# Mutating an antibody Fv against a bacterial uL6 domain

A valine in one strand of the target stood out at this site, because its backbone hydrogen-bonded directly to the backbone of the antibody's CDR-H3 loop. The target was a bacterial large ribosomal subunit protein uL6 alpha-beta domain-containing protein. All structures and binding outcomes were computed, not measured.

Target sequence: MSKIGKRPIKLVQDVKVAFNNRVLEVKGPKGSLSSRHIGIDLVIDNETLSVIPSNEGSTKTALIGTTWKLINNMIHGVSQGFQKQLNLVGVGF

Starting Fv: VH: EVKLQESGAELVKPGASVKLSCKASGYTFTDYLIDWVKQRPGQGLEWIGNIDPENGIINYNEKFKNKATLTVDTSSSTAYMQLSSLTSDDSAVYYCARWPRWASPGNDKLLDFWGQGTSVTVSS VL: DIVMTQSQKFMSTSVGDRVSITCKASQNVYPDLSWYQQKPGKSPKPLIYWGTKRHTGVPDRFTGSRSGTDFTLTISNVQSEDLADYFCEQSRNQPFTFGAGTKLELK

The predicted pose of the binder on its target:
């Protein structure tokens, strides 16, 4: 949990992100997602996204971990989507 | 090829206004913010502000919020900066440069392309 | 405003030398520090982003490094084409701010 929340999330080739006005936008080949994040901060470069404590100094460890998991899922969702689910049955239609 | 073509040199009188243009080509205009940067002769660079063509949101350096007005025309892929109430302190080269709206692999997060600069001279 | 200080206004060097240009931030700006090169009469060109990463196409003799709020641009094996002004910029907090620049000259 805490180890996962501290590790930078890798941006894959087809995914792009923007964090402005507390809103994270995540865009990829399978669509776009957005989420609002208060009580944490995001450090984003062109390769990784890191979830760090807010400068306000009241950020709980559980919020960092939860936010990390949400954002990681958003990145995978817009990149891969549910390809595994789609691939199991639909190839032969 | 990416290109930011700025308007030509301006010679203006004190108290006047001038509107500078920055025409973008070779990329998706709404994928980058347009930043404006001032450089006085023999001096460093000063960030004026930027504008997001996707949504029209403008960020001003407080020092310039009563001097500069930033706009965009997405149909022509052109950014504009109007400078008002010109004084000799406004004599400078003004650059437009693009800033990636998105962070992604292969999209280096800096001002990666700059216009050639527009010289503004305010004569007394 | 975050002040970016380049204390060396001029630096003299010779072709083949190793030079280091410093930039000190008045508060933490990591990772949002970049370096630009500007030759006379030309627009700035990108060199380094995220304090340490070379922009696409920048020769590997240019390296960026950080110690706390102190950032360094190192040019190994200086070439005559490297004679230019060098600026750091922070993009962590608005207003974004530049250092005053360091002019690299041939001795």
């Amino acid at each position: 949990m805490s180890k996962i929340g501290k590790r930078p999330i890798k941006l894959v080739q087809d995914v792009k992100v923007a964090f402005n006005n507390r809103v994270l936008e995540v865009k990829g080949p399978k669509g776009s997602l957005s989420s609002r994040h208060i009580g944490i901060d995001l450090v984003i470069d062109n390769e990784t996204l890191s979830v760090i404590p807010s400068n306000e100094g009241s950020t709980k460890t559980a919020l960092i971990g939860t936010t990390w998991k949400l954002i990681n899922n958003m990145i995978h969702g817009v990149s891969q989507g549910f390809q595994k689910q789609l691939n199991l049955v639909g190839v032969g239609f | 090829e990416v290109k930011l073509q700025e308007s030509g040199a301006e010679l203006v009188k004190p108290g006047a206004s001038v509107k500078l243009s920055c025409k973008a080509s070779g990329y998706t205009f709404t994928d980058y913010l347009i930043d404006w940067v001032k450089q006085r002769p023999g001096q460093g660079l000063e960030w004026i502000g930027n504008i997001d063509p996707e949504n029209g949101i403008i960020n001003y350096n407080e020092k310039f919020k009563n001097k500069a007005t930033l706009t965009v025309d997405t149909s022509s892929s052109t950014a504009y900066m109007q400078l008002s109430s010109l004084t000799s302190d406004d004599s400078a080269v003004y650059y437009c440069a693009r800033w990636p709206r998105w962070a992604s692999p292969g999209n280096d997060k800096l001002l990666d392309f700059w216009g050639q600069g527009t010289s503004v001279t305010v004569s007394s | 405003d975050i002040v970016m200080t380049q204390s060396q206004k001029f630096m003299s060097t010779s072709v083949g030398d190793r030079v280091s240009i410093t930039c000190k931030a008045s508060q933490n700006v990591y990772p949002d520090l970049s370096w630009y090169q500007q030759k006379p009469g030309k627009s700035p060109k990108p060199l380094i982003y995220w304090g340490t990463k070379r922009h696409t196409g920048v020769p590997d003799r240019f390296t960026g490094s950080r110690s706390g709020t102190d950032f360094t641009l190192t040019i190994s094996n200086v070439q005559s084409e490297d004679l230019a002004d060098y600026f750091c910029e922070q993009s962590r907090n608005q207003p974004f701010t530049f250092g005053a620049g360091t002019k690299l000259e041939l001795k």

Numbering ran sequentially along each chain, without an antibody numbering scheme. Each mutant was built on and compared with the template, the best design so far, beginning with the starting Fv.

## Mutant 1

With heavy-chain W102→L and P105→K, affinity was estimated to be far below the template's. In CDR-H3, W102 had rested against target K16, V17, A18, E25 and K27, and P105 against target L11. The mutant could not be placed reliably. Leucine may have covered too little of the strands, although the two mutations' effects were not separated.

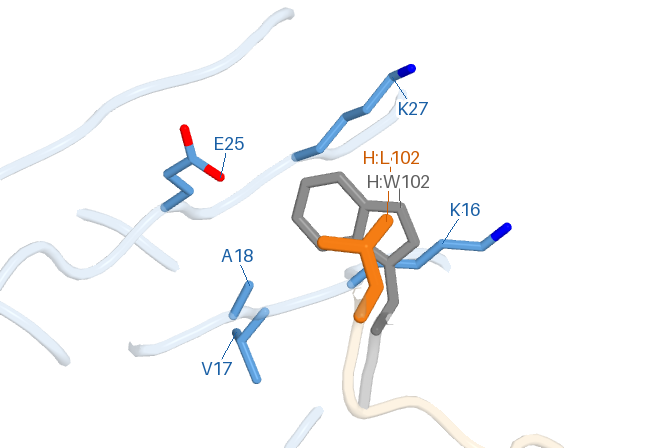
Heavy-chain W102→L, with the old side chain gray, the new one orange, and target K16, V17, A18, E25 and K27 blue. The close-ups each come from a single predicted structure, whose polar contacts are dashed; the text follows the consensus of the predictions, so the two can differ.

## Mutant 2

The heavy-chain R101→N mutant's predicted affinity decreased sharply. This CDR-H3 arginine had formed a salt bridge with target E25, and no dependable binding mode emerged without it. Asparagine, short and neutral, probably could not replace that attraction.

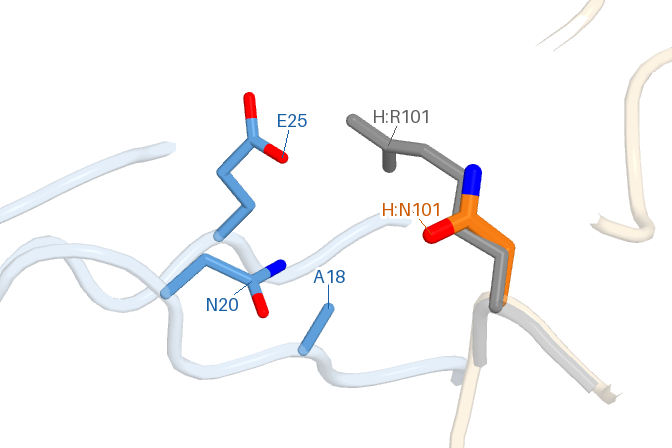
Heavy-chain R101→N beside target A18, N20 and E25.

## Mutant 3

Light-chain Y49→F was, in a word, neutral for predicted binding. The framework tyrosine had only grazed target N46, and phenylalanine made no lasting contact, suggesting that the hydroxyl contributed little. The template kept Y49.

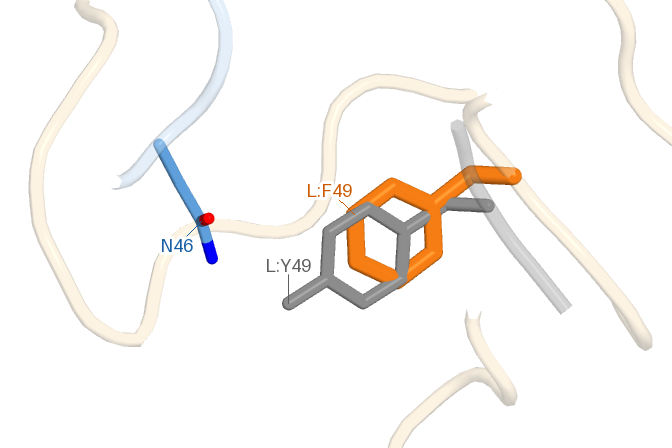
Light-chain Y49→F beside target N46.

## Mutant 4

As for heavy-chain W102→D, the antibody was predicted to bind far worse. No convincing complex formed in the model. Aspartate removed the broad ring that had lain across the strands, and its charge may also have repelled target E25.

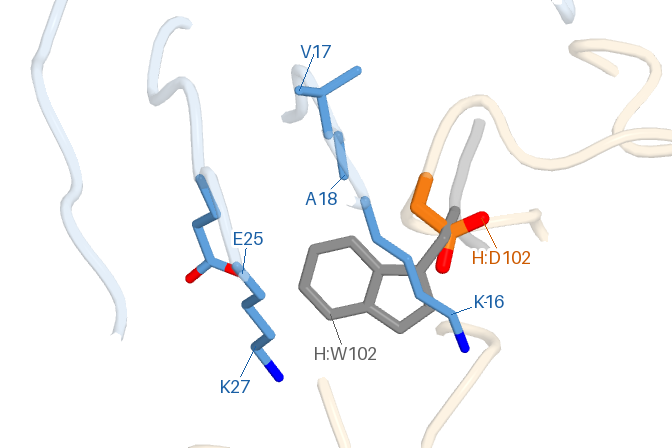
Heavy-chain W102→D with target K16, V17, A18, E25 and K27.

## Mutant 5

With heavy-chain W102→Q and D108→H, estimated affinity was much lower than the template's, and the binding mode was uncertain. D108, also in CDR-H3, had merely brushed target N46. Losing the tryptophan's extensive packing was therefore the likelier cause, though neither mutation was isolated.

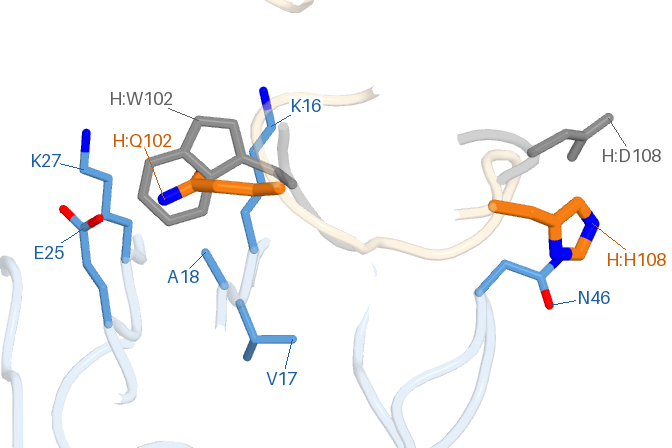
Heavy-chain W102→Q and D108→H with target K16, V17, A18, E25, K27 and N46.

## Mutant 6

After light-chain K53→M and R92→Y, predicted affinity fell steeply. K53 in CDR-L2 had formed a salt bridge with target E47, and R92 in CDR-L3 another with target D41. The mutant had no reliable placement, perhaps because neutral side chains no longer complemented this acidic stretch.

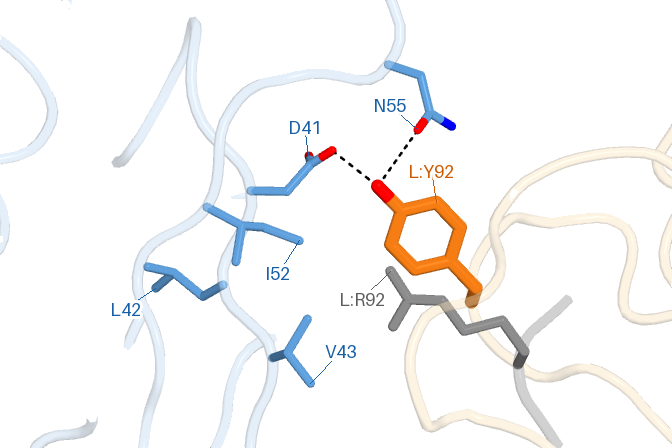
Light-chain R92→Y with target D41, L42, V43, I52 and N55.

## Mutant 7

For light-chain Y49→F with R92→K, the prediction was, in a word, worse. Y49 had lightly touched target N46 and R92 had paired with target D41, but the mutant's contacts were unresolved. Since Y49→F alone was neutral, suspicion fell on lysine, which kept the charge but lacked arginine's flat, hydrogen-bonding guanidinium group.

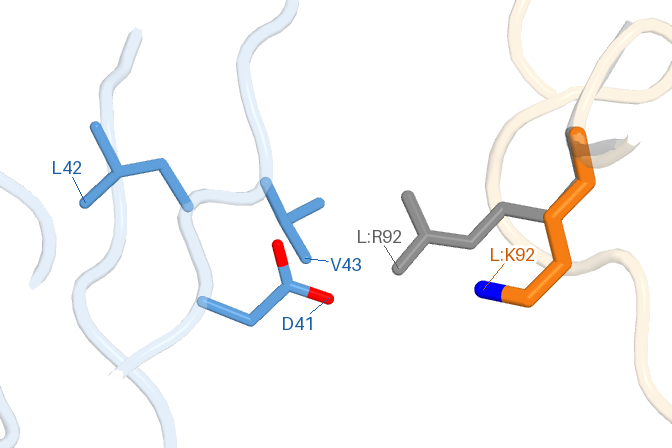
Light-chain R92→K, laid onto the template's pose, with target D41, L42 and V43.

## Mutant 8

As for heavy-chain L33→F and A103→S, the antibody was predicted to bind better. In CDR-H1, L33 had made no persistent contact, whereas F33 packed against target N20. In CDR-H3, serine preserved alanine's backbone hydrogen bond with target V17. The new aromatic contact offered a plausible explanation, but neither mutation could be credited alone. Both entered the template.

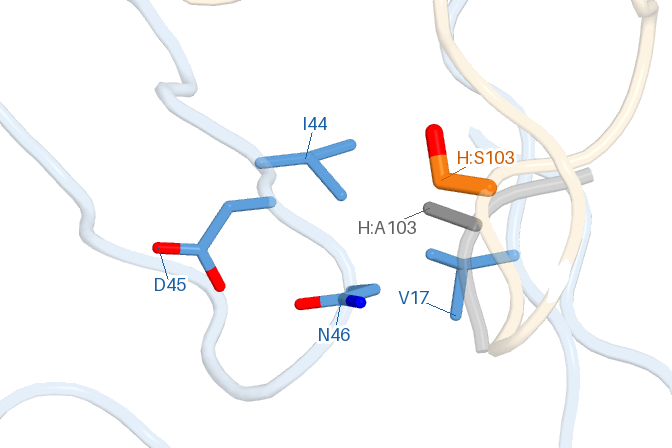
Heavy-chain A103→S with target V17, I44, D45 and N46.

## Mutant 9

With heavy-chain W102→D and light-chain N93→D, affinity was estimated to be far below the template's, and no clear binding mode remained. N93 in CDR-L3 had only skimmed target N55. W102→D had already been damaging alone, so losing the ring probably sufficed.

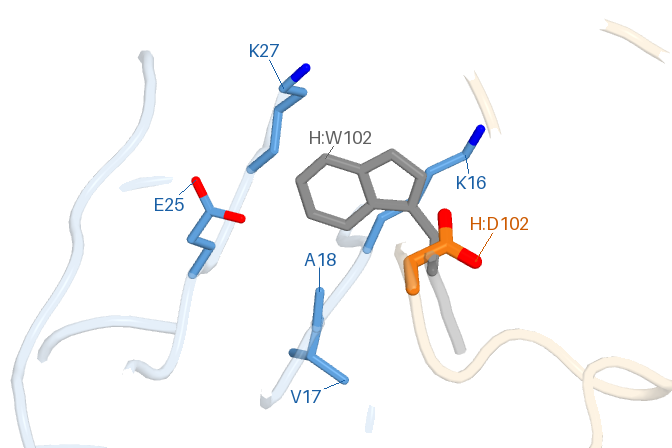
Heavy-chain W102→D with target K16, V17, A18, E25 and K27.

## Mutant 10

After heavy-chain I57→S and W102→K, predicted affinity decreased greatly. I57 in CDR-H2 had made marginal contact with target N21, and the mutant could not be positioned with confidence. Lysine, though long and opposite in charge to target E25, probably could not supply tryptophan's flat packing surface.

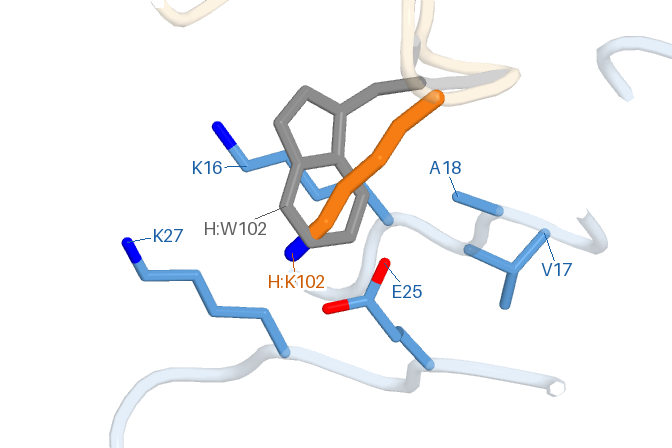
Heavy-chain W102→K, laid onto the template's pose, with target K16, V17, A18, E25 and K27.

## Mutant 11

Heavy-chain S103→I with light-chain N93→S was best summed up as neutral for predicted binding. I103 kept the backbone bond to target V17 and added packing against target I44, while S93 lost a faint contact with target N55. These changes may have been small or may have cancelled. Neither was carried forward.

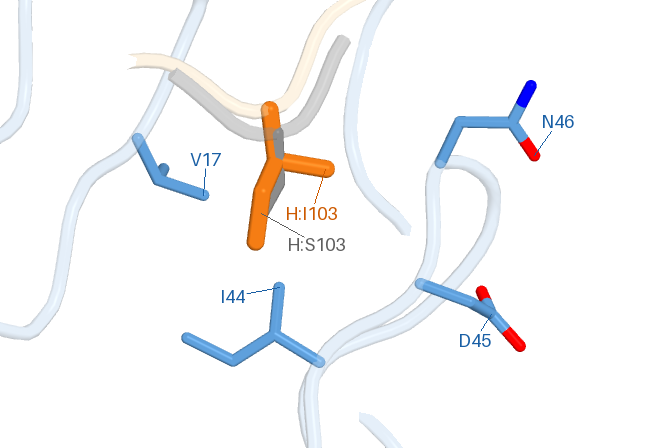
Heavy-chain S103→I with target V17, I44, D45 and N46.

## Mutant 12

As for light-chain W50→F, the antibody was expected to bind more tightly. Both rings at this CDR-L2 position lay against target D45 and N46, so the contacts did not explain the gain. The smaller ring may have fitted this target loop more comfortably. F50 joined the template.

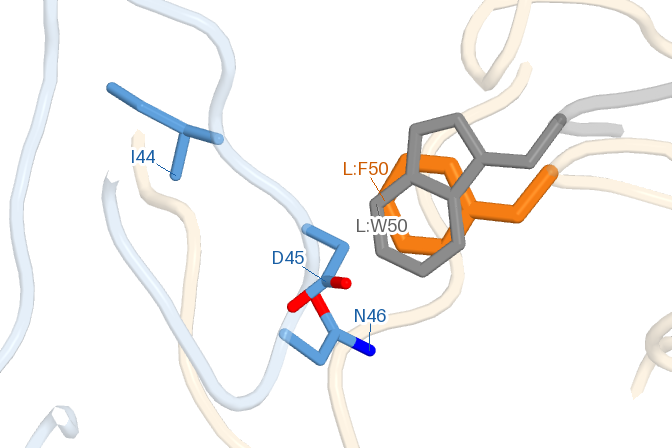
Light-chain W50→F with target I44, D45 and N46.

## Mutant 13

With heavy-chain W102→Q and P105→Q, estimated affinity was far lower than the template's. The antibody shifted, and Q102 formed backbone hydrogen bonds with target F19 and N20 in place of tryptophan's packing. Q105 leaned on target K16, whereas P105 had grazed target N46.

The backbone bond with target V17 passed from heavy-chain S103 to S104, leaving S103 against target A18. Heavy-chain R101 lost its salt bridge with target E25, and light-chain F50 left target D45. The new polar contacts apparently could not compensate.

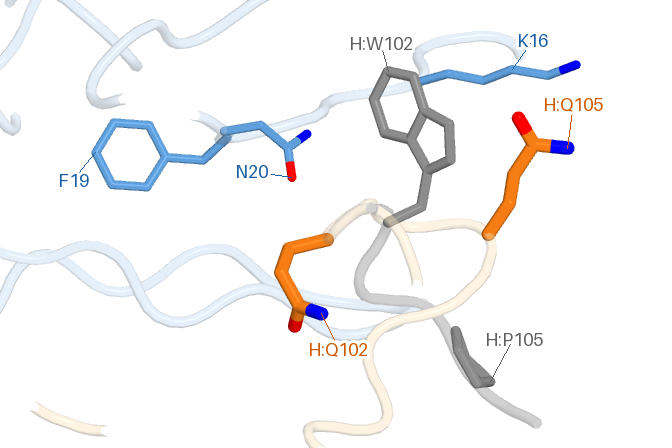
Heavy-chain W102→Q and P105→Q, with the old binder laid onto the new pose beside target K16, F19 and N20.

## Mutant 14

The heavy-chain W102→V mutant's predicted affinity dropped sharply, and its placement was unreliable. Valine was hydrophobic but presumably too small to span the surface that tryptophan had covered, from target K16 and A18 across to E25 and K27.

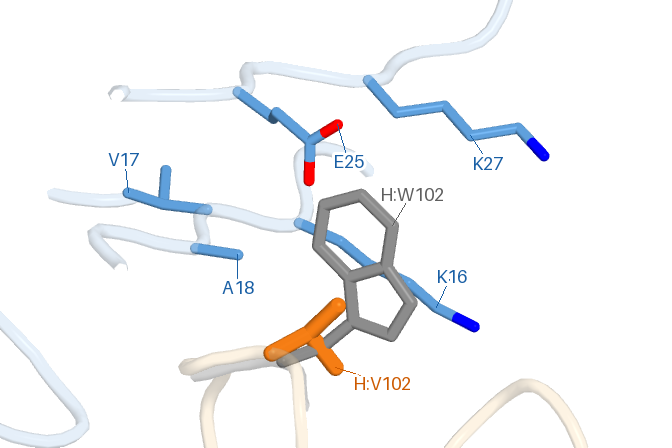
Heavy-chain W102→V with target K16, V17, A18, E25 and K27.

## Mutant 15

Heavy-chain S103→P with light-chain F50→W was, in short, far worse for predicted binding. Proline, which has no amide hydrogen to donate, lost the backbone bond with target V17 and scarcely reached it. W50 contacted target I44 as well as D45 and N46, while heavy-chain P105 gained packing against target N46, and light-chain R92 against target D41. The broken bond probably compounded the return to the less favored ring.

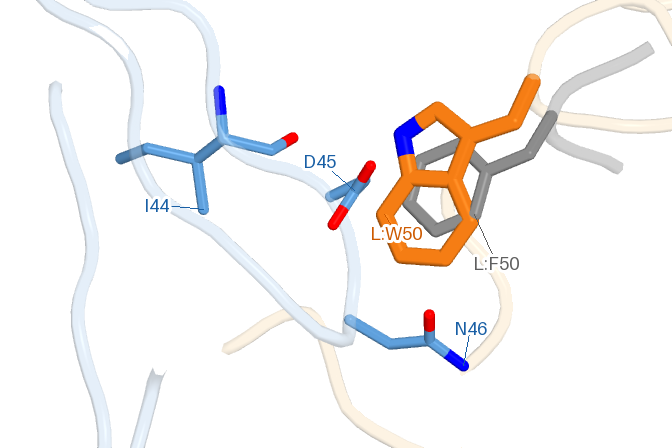
Light-chain F50→W with target I44, D45 and N46.

## Mutant 16

As for heavy-chain R101→K, the antibody was predicted to bind about as well as before. Lysine retained the salt bridge with target E25 and added packing against target A18. Heavy-chain E54, in CDR-H2, also came near target E25, where repulsion may have offset any gain. The template was unchanged.

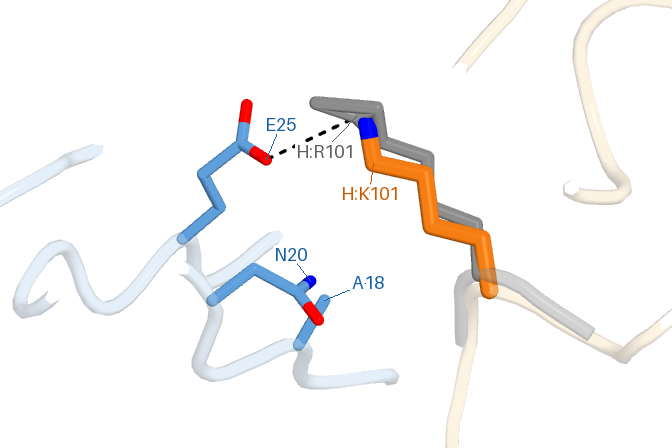
Heavy-chain R101→K with target A18, N20 and E25.

## Mutant 17

With heavy-chain P100→H and R101→K, affinity was estimated to be higher than the template's. K101 again engaged target A18 and E25. Heavy-chain E54 still approached target E25 but now also formed a salt bridge with target K27. Because R101→K alone was neutral, the gain seemed to require H100. Neither proline nor histidine contacted the target steadily, suggesting an indirect effect on CDR-H3 shape. Both mutations were kept.

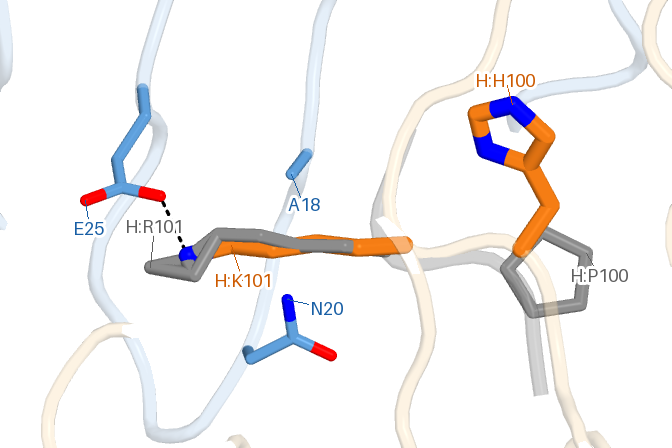
Heavy-chain R101→K and P100→H with target A18, N20 and E25.

## What the predictions favored

Mutant 17 was the best design and was predicted to bind far better than the starting Fv. It carried heavy-chain L33→F, P100→H, R101→K and A103→S, plus light-chain W50→F.

Final Fv: VH: EVKLQESGAELVKPGASVKLSCKASGYTFTDYFIDWVKQRPGQGLEWIGNIDPENGIINYNEKFKNKATLTVDTSSSTAYMQLSSLTSDDSAVYYCARWHKWSSPGNDKLLDFWGQGTSVTVSS VL: DIVMTQSQKFMSTSVGDRVSITCKASQNVYPDLSWYQQKPGKSPKPLIYFGTKRHTGVPDRFTGSRSGTDFTLTISNVQSEDLADYFCEQSRNQPFTFGAGTKLELK

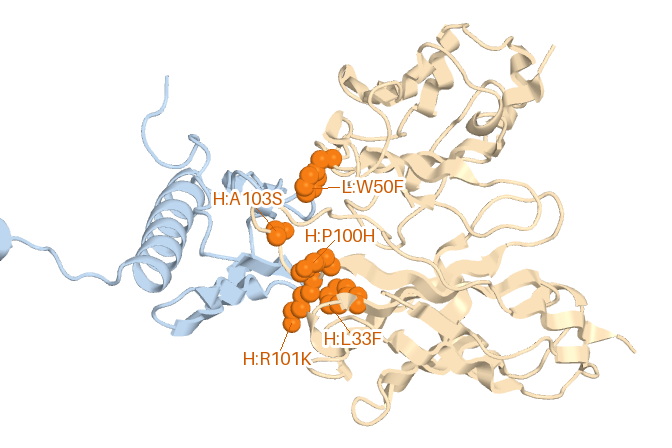
The final complex, with the target pale blue, the binder pale orange and side chains that differ from the start as orange spheres.

The predictions favored an interface centered on heavy-chain positions 101 to 103: a long, positive side chain for target E25, a tryptophan across the strands, and a backbone free to bond with target V17. Alanine, serine and isoleucine all preserved that bond. Heavy-chain F33, against target N20, and heavy-chain H100 each belonged to a favorable pair of mutations.

Along the target's acidic stretch, the predictions preferred phenylalanine to tryptophan at light-chain position 50, against D45 and N46, and supported keeping light-chain R92 opposite D41. They argued against replacing heavy-chain W102, neutralizing heavy-chain position 101, placing proline at heavy-chain position 103, or removing the positive charges of light-chain K53 and R92 together.